# Fitting a nanobody to a cupin surface

The surface this nanobody covers mixes oily and acidic chemistry. Its strands carry a cluster of aromatic side chains alongside glutamates, while its loops add more negative charge and a hydrophobic stretch near the N-terminus. It belongs to an (S)-ureidoglycine aminohydrolase cupin domain-containing protein from Alphaproteobacteria.

Target sequence: MIAFPDIISSSIAAEDWEPFEVGEVHMLRDDGDGKLSAGFWRATPEQAQGSTKVPCHQNEIVYIIHGHLTVETSGGEIHELKAGSCASFLKGSVNTWTVNEPTLEFFVYS

Starting nanobody: QVQLQESGGGLVQAGGSLRLSCAVSGSISSNTTLGWYRQAPGKQREFVASISSGGTPYYRDSVKGRFTISRDNAKNTVYLQMNSLKPEDTAVYYCNAREVYEGSLKSGIRYWGQGTQVTVSS

Every structure and binding effect here is a computational prediction, not a laboratory measurement.

Each round alters the parent, the best design so far. Numbering is sequential along each chain, rather than following an antibody scheme. Target residues are always labelled as such; the rest belong to the nanobody, which starts out making contact through its framework and its CDR2 and CDR3 loops.

## The flanks of CDR3

Round 1. R98 and S107 rest against target F20, as does R110, which also forms salt bridges with target E18 and D30. What do R98H, S107L and R110K do to binding?

Result: They weaken predicted binding. The model finds no reliable placement for the nanobody, so contacts cannot show which change is responsible.

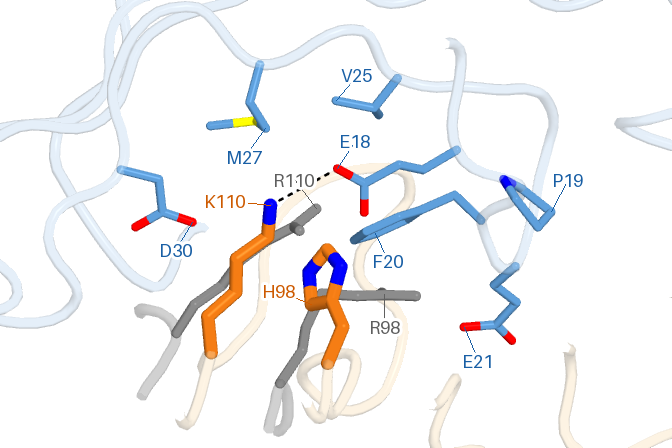
R110K and R98H near target E18, F20 and D30, with old side chains in gray, new ones in orange and target residues in blue. Dashes in these pictures mark polar contacts in a single prediction; some don't hold up in repeat predictions, and the text doesn't count them.

Round 2. V100 lies against target E21. Is V100T an improvement or a regression?

Result: Neither; predicted binding is on par. Threonine only grazes target F20, suggesting that the valine's contact contributes little.

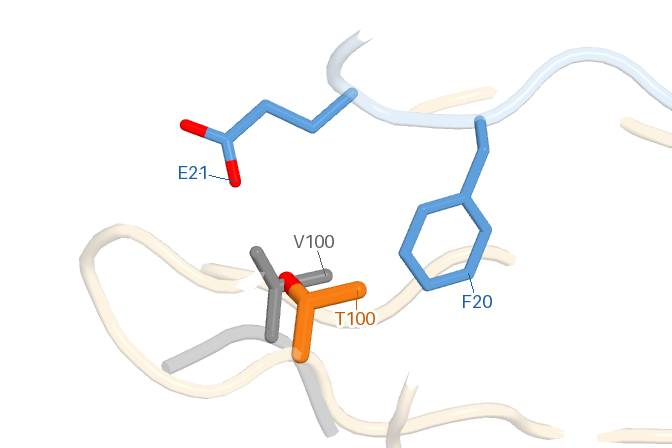
V100T beside target F20 and E21.

Round 3. E102 brushes target P55, I109 brushes target Q58, and R110 pairs with target E18 and D30. True or false: E102D, I109S and R110Y together strengthen binding.

Result: False; computed binding is essentially unchanged. The D102 backbone hydrogen-bonds to target H57, S109 has no lasting contact, and Y110 meets target M27 and D30. New salt bridges, from R60 to target D16 and R98 to target E18, may offset those lost.

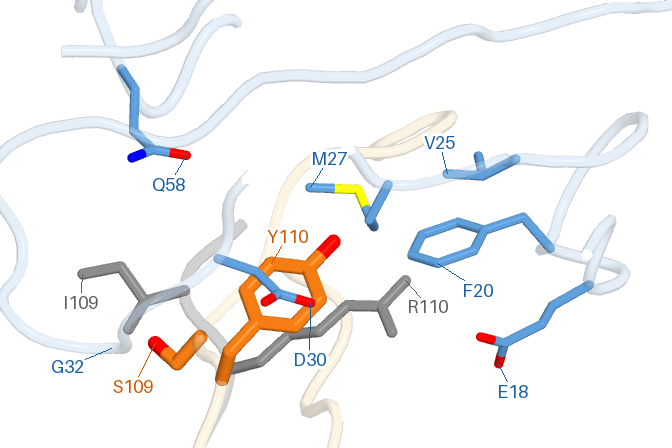
R110Y and I109S with target M27, D30 and Q58.

Round 4. R98 and R110 share target F20, while E102 skims target P55. Does the nanobody bind better with R98F, E102M and R110Y?

Result: No, it is predicted to bind far worse. No dependable complex emerges. Since R110Y is tolerated in round 3, suspicion falls on its companions or on the combination.

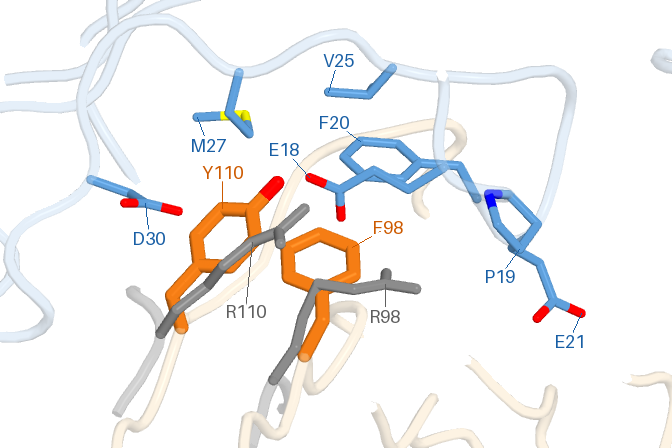
R110Y and R98F near target E18, F20 and D30.

## CDR2 and its CDR3 partners

Round 5. Y58 touches target P19, G103 grazes target T52 to V54, and L105 nestles among target V22, W41, T52, V54 and W97. Is the nanobody a worse binder after Y58W, G103I and L105R?

Result: No, modelled binding is about the same. W58 adds a hydrogen bond to the target W17 backbone, and I103 reaches target P55. R105 hydrogen-bonds to target T52 and the target W97 backbone, while its long stem probably substitutes for some of leucine's packing.

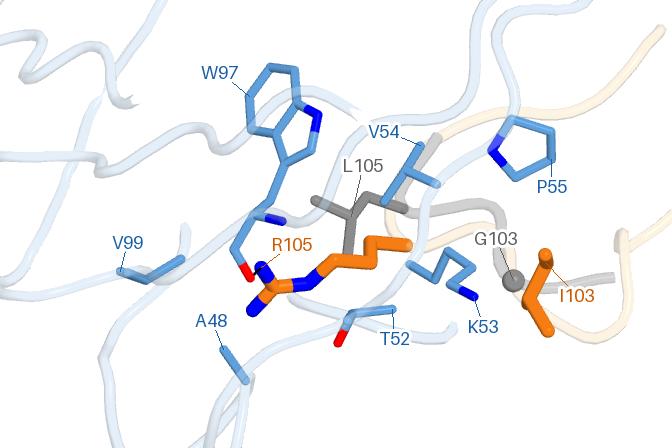
L105R and G103I among target T52, V54, P55 and W97.

Round 6. S50 lightly touches target P19, Y58 leans on it, and R98 contacts target F20. What are S50D, Y58M and R98P likely to do to binding?

Result: Likely diminish it sharply, by prediction. The binding arrangement becomes uncertain. Proline may distort the base of CDR3, or aspartate may repel the acidic surface, but neither is tested alone.

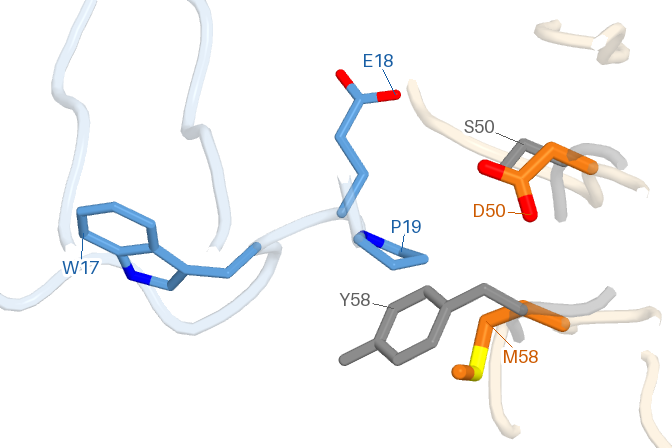
Y58M and S50D beside target W17, E18 and P19.

Round 7. S50 and Y58 sit by target P19, and R110 bridges target E18 and D30. What do S50I, Y58F and R110K do to binding?

Result: Nothing notable; predicted binding holds steady. I50 and F58 both press against target P19, K110 keeps the bridge to target D30, and R60 gains one to target D16. Lysine at 110 thus seems unlikely to explain round 1 by itself.

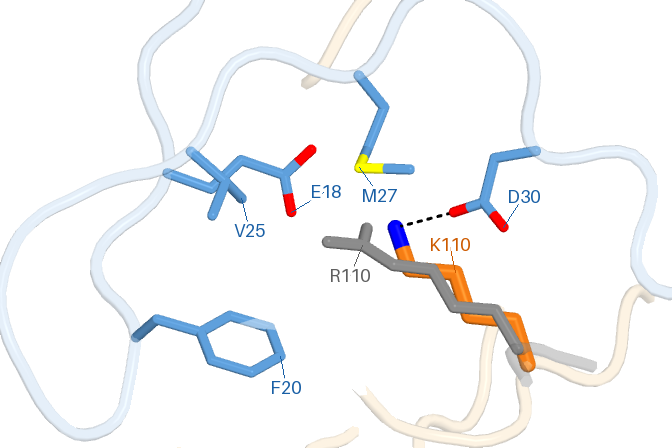
R110K near target E18, F20 and D30.

Round 8. Y58 rests on target P19. Is Y58W alone an improvement or a regression?

Result: Neither; it is modelled on par with the parent. The larger ring spreads over target W17, E18 and P19 and hydrogen-bonds to the target W17 backbone. The extra contact brings no evident benefit, and the starting design remains the parent.

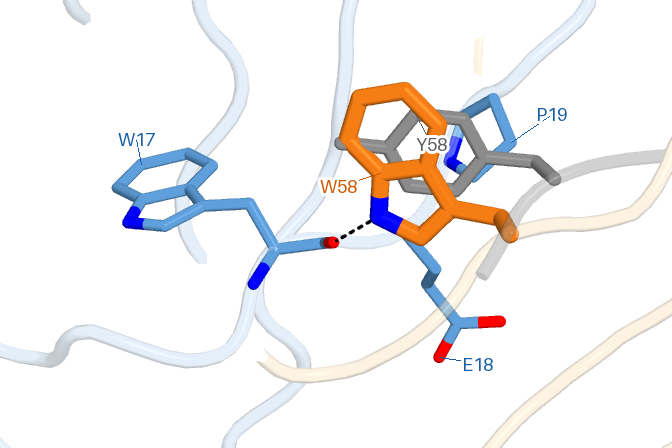
Y58W against target W17, E18 and P19.

## The CDR3 tip and the aromatic cluster

Round 9. S104 makes only glancing contact with target E21. True or false: S104H strengthens binding.

Result: True, predicted binding improves. Histidine reaches target H57 and Y109, plausibly filling space that serine leaves open, and R60 gains a salt bridge to target D16. This variant becomes the parent.

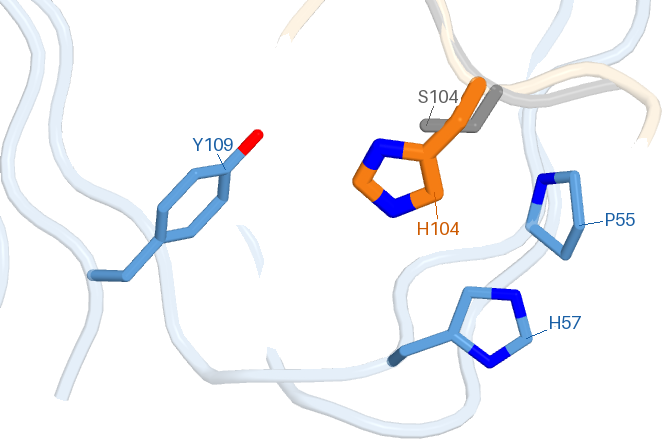
S104H with target P55, H57 and Y109.

Round 10. S50 skims target E18, L105 sits against target W41 and W97, and K106 forms salt bridges with target E60 and E105. Does the nanobody bind better with S50P, L105N and K106S?

Result: No, about the same in the model. P50 meets target E18, and S106 scarcely reaches target Y109. N105 moves onto target W41, F107 and Y109, hydrogen-bonding to the last. This rearrangement may compensate for the missing lysine.

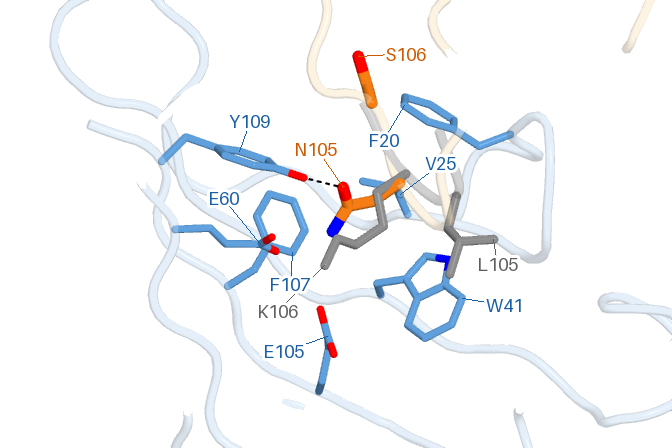
L105N and K106S among target W41, E60, E105 and Y109.

Round 11. H104 contacts target H57 and Y109, L105 occupies the patch around target W41 and W97, and S107 brushes target F20 and Y109. Is the nanobody a worse binder after H104S, L105Y and S107D?

Result: No, it is predicted to bind better. Y105 keeps all of leucine's partners, while D107 hydrogen-bonds to target Q58 and the target H57 backbone. Together they apparently outweigh the return to a loosely engaged serine at 104. All three changes carry forward.

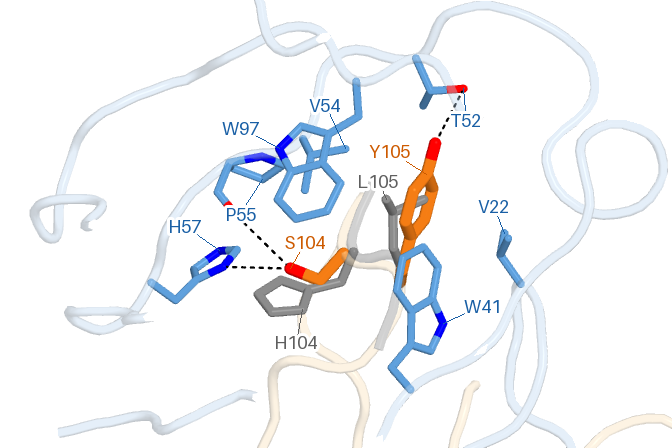
L105Y and H104S near target W41, H57 and W97.

Round 12. S104 grazes target H57, Y105 lies against target W41 and W97, and D107 bonds to target H57 and Q58. What are S104T, Y105F and D107T likely to do to binding?

Result: Likely diminish it, with a large computed drop. T104 stays peripheral and F105 keeps the same neighbors, but T107 settles on target F20 and Y109 without aspartate's hydrogen bonds. That loss is a plausible cause, though the tyrosine hydroxyl could also matter.

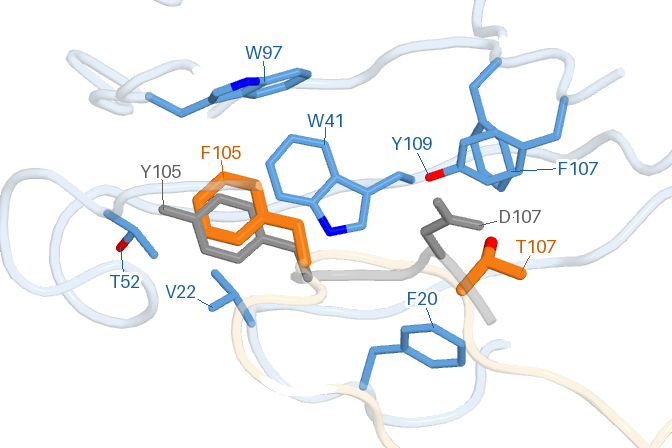
Y105F and D107T among target F20, W41, W97 and Y109.

Round 13. S104 lightly touches target E21, V54, P55 and H57. What does S104Y do to binding?

Result: It weakens predicted binding. Tyrosine leans on target V54, but D107 loses its bonds to target H57 and Q58, and K106 leaves target F20. Unlike histidine in the earlier design, this larger ring seems to displace its neighbors.

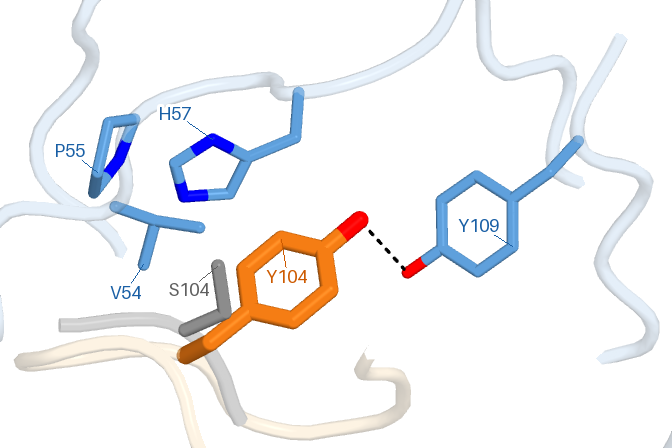
S104Y beside target V54, P55 and H57.

Round 14. Y101 rests on target H57, G103 skims target K53 to P55, and Y105 fills the patch by target W97. Do Y101D, G103Y and Y105H make an improvement or a regression?

Result: A large predicted regression. D101 hydrogen-bonds to target H57, Y103 makes only faint contact, and H105 loses target T52 while gaining a backbone bond to target W41. Farther away, Y58 and R98 lose hydrogen bonds to the target backbone. A stiffer loop or a more polar ring at 105 could be responsible.

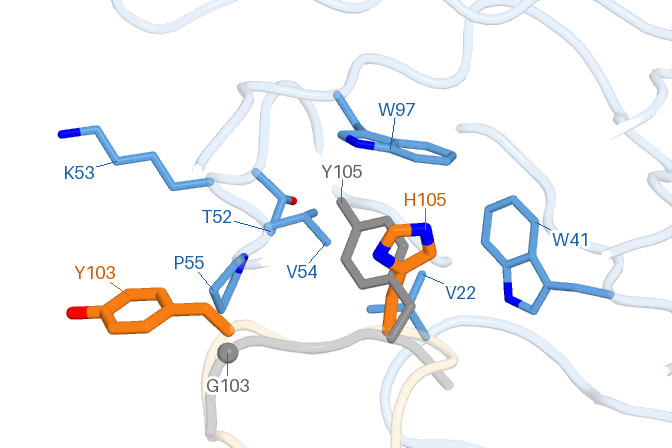
Y105H and G103Y near target W41, T52, V54 and W97.

## The base of CDR3 and the acidic loops

Round 15. R98 and R110 both pair with target E18, R110 also with target D30, and D107 bonds to target H57 and Q58. True or false: R98F, D107V and R110W together strengthen binding.

Result: False; predicted binding gets much weaker. There is no trustworthy complex to inspect, but stripping polar contacts from both base and tip may be too costly.

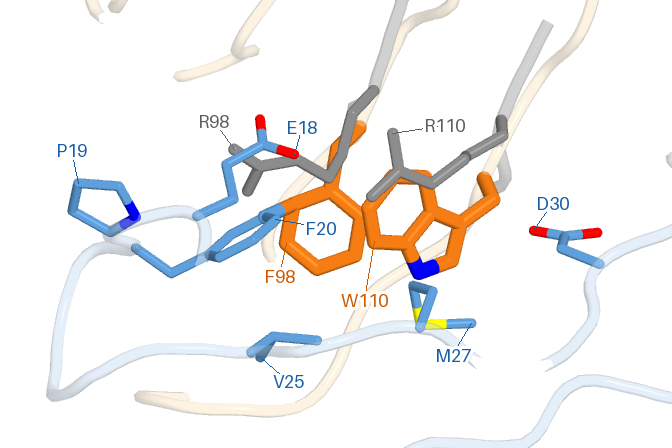
R110W and R98F with target E18, F20 and D30.

Round 16. R98 engages target E18, P19 and F20, V100 has no consistent partner, and R110 bridges target E18 and D30. Does the nanobody bind better with R98Y, V100T and R110I?

Result: Yes, modelled binding is better. Y98 lies on target F20, T100 on target E21 and I110 on target D30. Y105 gains a backbone-to-backbone bond with target V22, and K106 reaches target V25. The arginines prove dispensable here, perhaps because the loop seats more snugly. No single change can take the credit, and all three enter the parent.

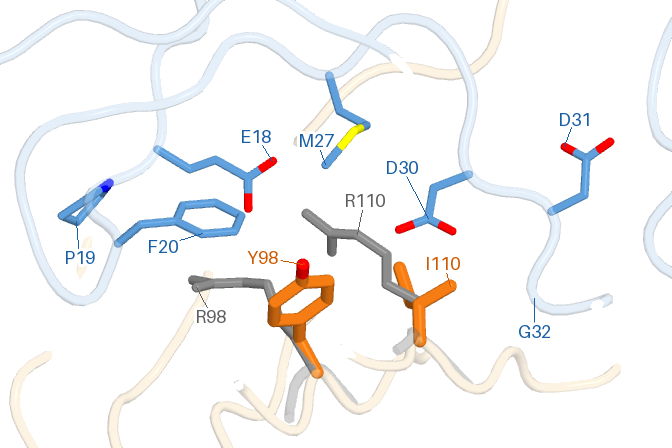
R110I and R98Y near target E18, F20 and D30.

## Around the strand glutamates

Round 17. K106 lies among target F20, V25, W41, F107 and Y109, forming salt bridges with target E60 and E105. Is the nanobody a worse binder after K106H?

Result: Yes, far worse by prediction. Histidine hydrogen-bonds to target E105 and Y109 but makes neither salt bridge, and Y105 loses its backbone pairing with target E21 and V22. This loop arrangement, unlike that of round 10, appears to need lysine's reach and charge.

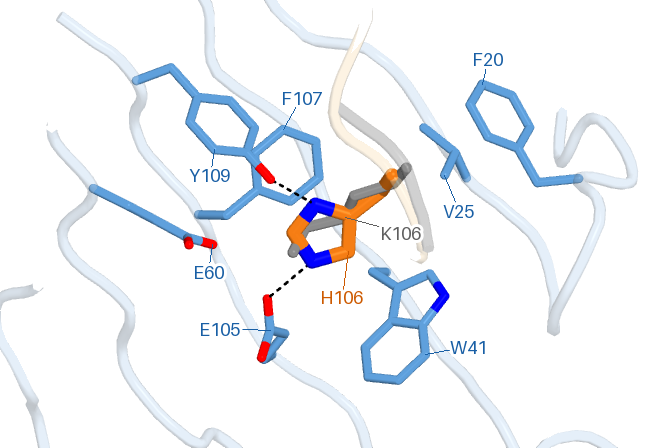
K106H among target W41, E60, E105 and Y109.

Round 18. T100 touches target E21, Y101 touches target H57, and K106 pairs with target E60 and E105. What are T100Q, Y101E and K106L likely to do to binding?

Result: Likely diminish it greatly, the model suggests. It cannot settle on a bound position. Removing a positive charge while adding a negative one probably suits this acidic surface poorly.

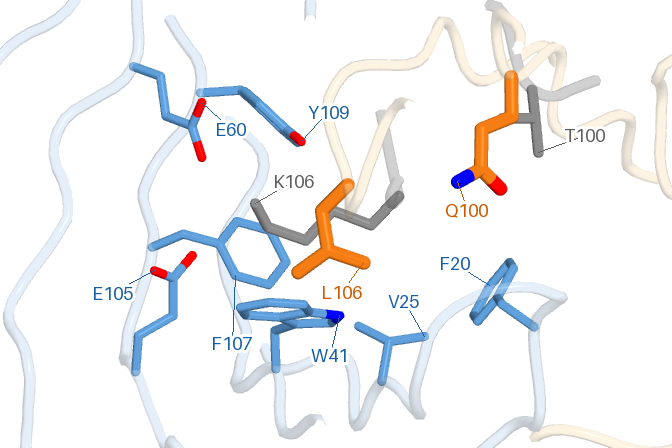
K106L and T100Q with target F20, W41, E60 and E105.

Round 19. Y98 covers target F20, K106 bridges target E60 and E105, and D107 bonds to target Q58. What do Y98N, K106M and D107L do to binding?

Result: They weaken predicted binding severely. The complex is too uncertain to read contacts from. Losing lysine's charge fits round 17, though the other changes may contribute.

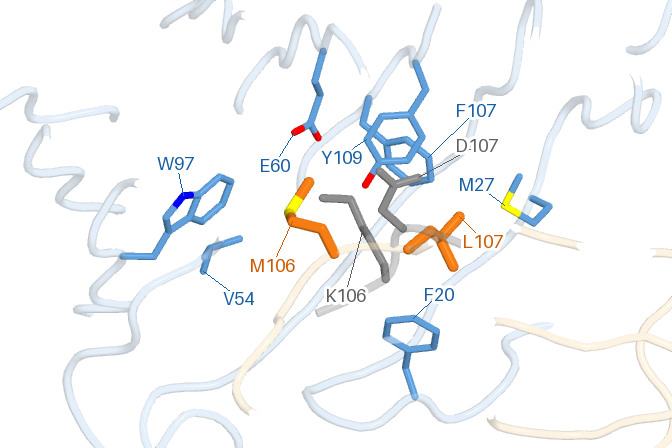
K106M and D107L near target F20, E60, F107 and Y109.

## What this surface wants

The best design comes from round 16 and carries R98Y, V100T, L105Y, S107D and R110I. It is predicted to bind far better than the start, with a confidently modelled interface.

Final nanobody: QVQLQESGGGLVQAGGSLRLSCAVSGSISSNTTLGWYRQAPGKQREFVASISSGGTPYYRDSVKGRFTISRDNAKNTVYLQMNSLKPEDTAVYYCNAYETYEGSYKDGIIYWGQGTQVTVSS

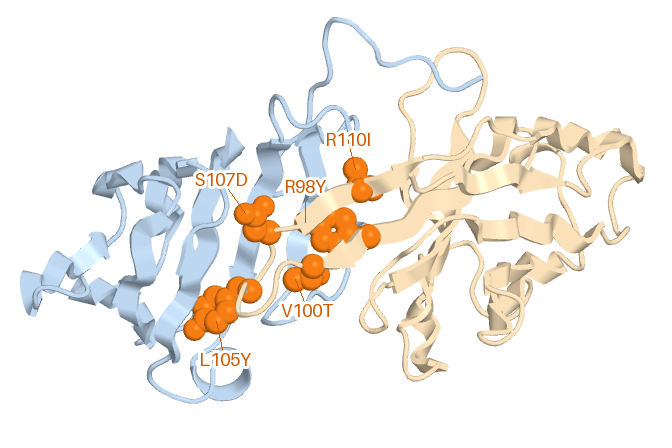
The whole final complex, with the target pale blue, the nanobody pale orange and side chains that differ from the start as orange spheres.

The predictions favor a CDR3 tip that matches the target's mixed chemistry: tyrosine at 105 against target W41 and W97, lysine at 106 reaching target E60 and E105, and aspartate at 107 bonding to target Q58. Of these, only position 106 is tested alone. Along the flanks, they favor Y98, T100 and I110 as a set, packed against target F20, E21 and D30.

The framework supplies contacts that these rounds leave untested, with R45, Y94 and W112 on the target's hydrophobic N-terminus and Y37 and F47 at target E18. Position 58 accepts tyrosine, phenylalanine or tryptophan beside target P19, with no clear gain from extra bulk.

With this tip in place, the predictions argue against tyrosine at 104, against removing the charge at 106, and against combinations that sacrifice the hydrogen bonding of D107. Above all, they favor side chains that fit without pulling their neighbors off the target.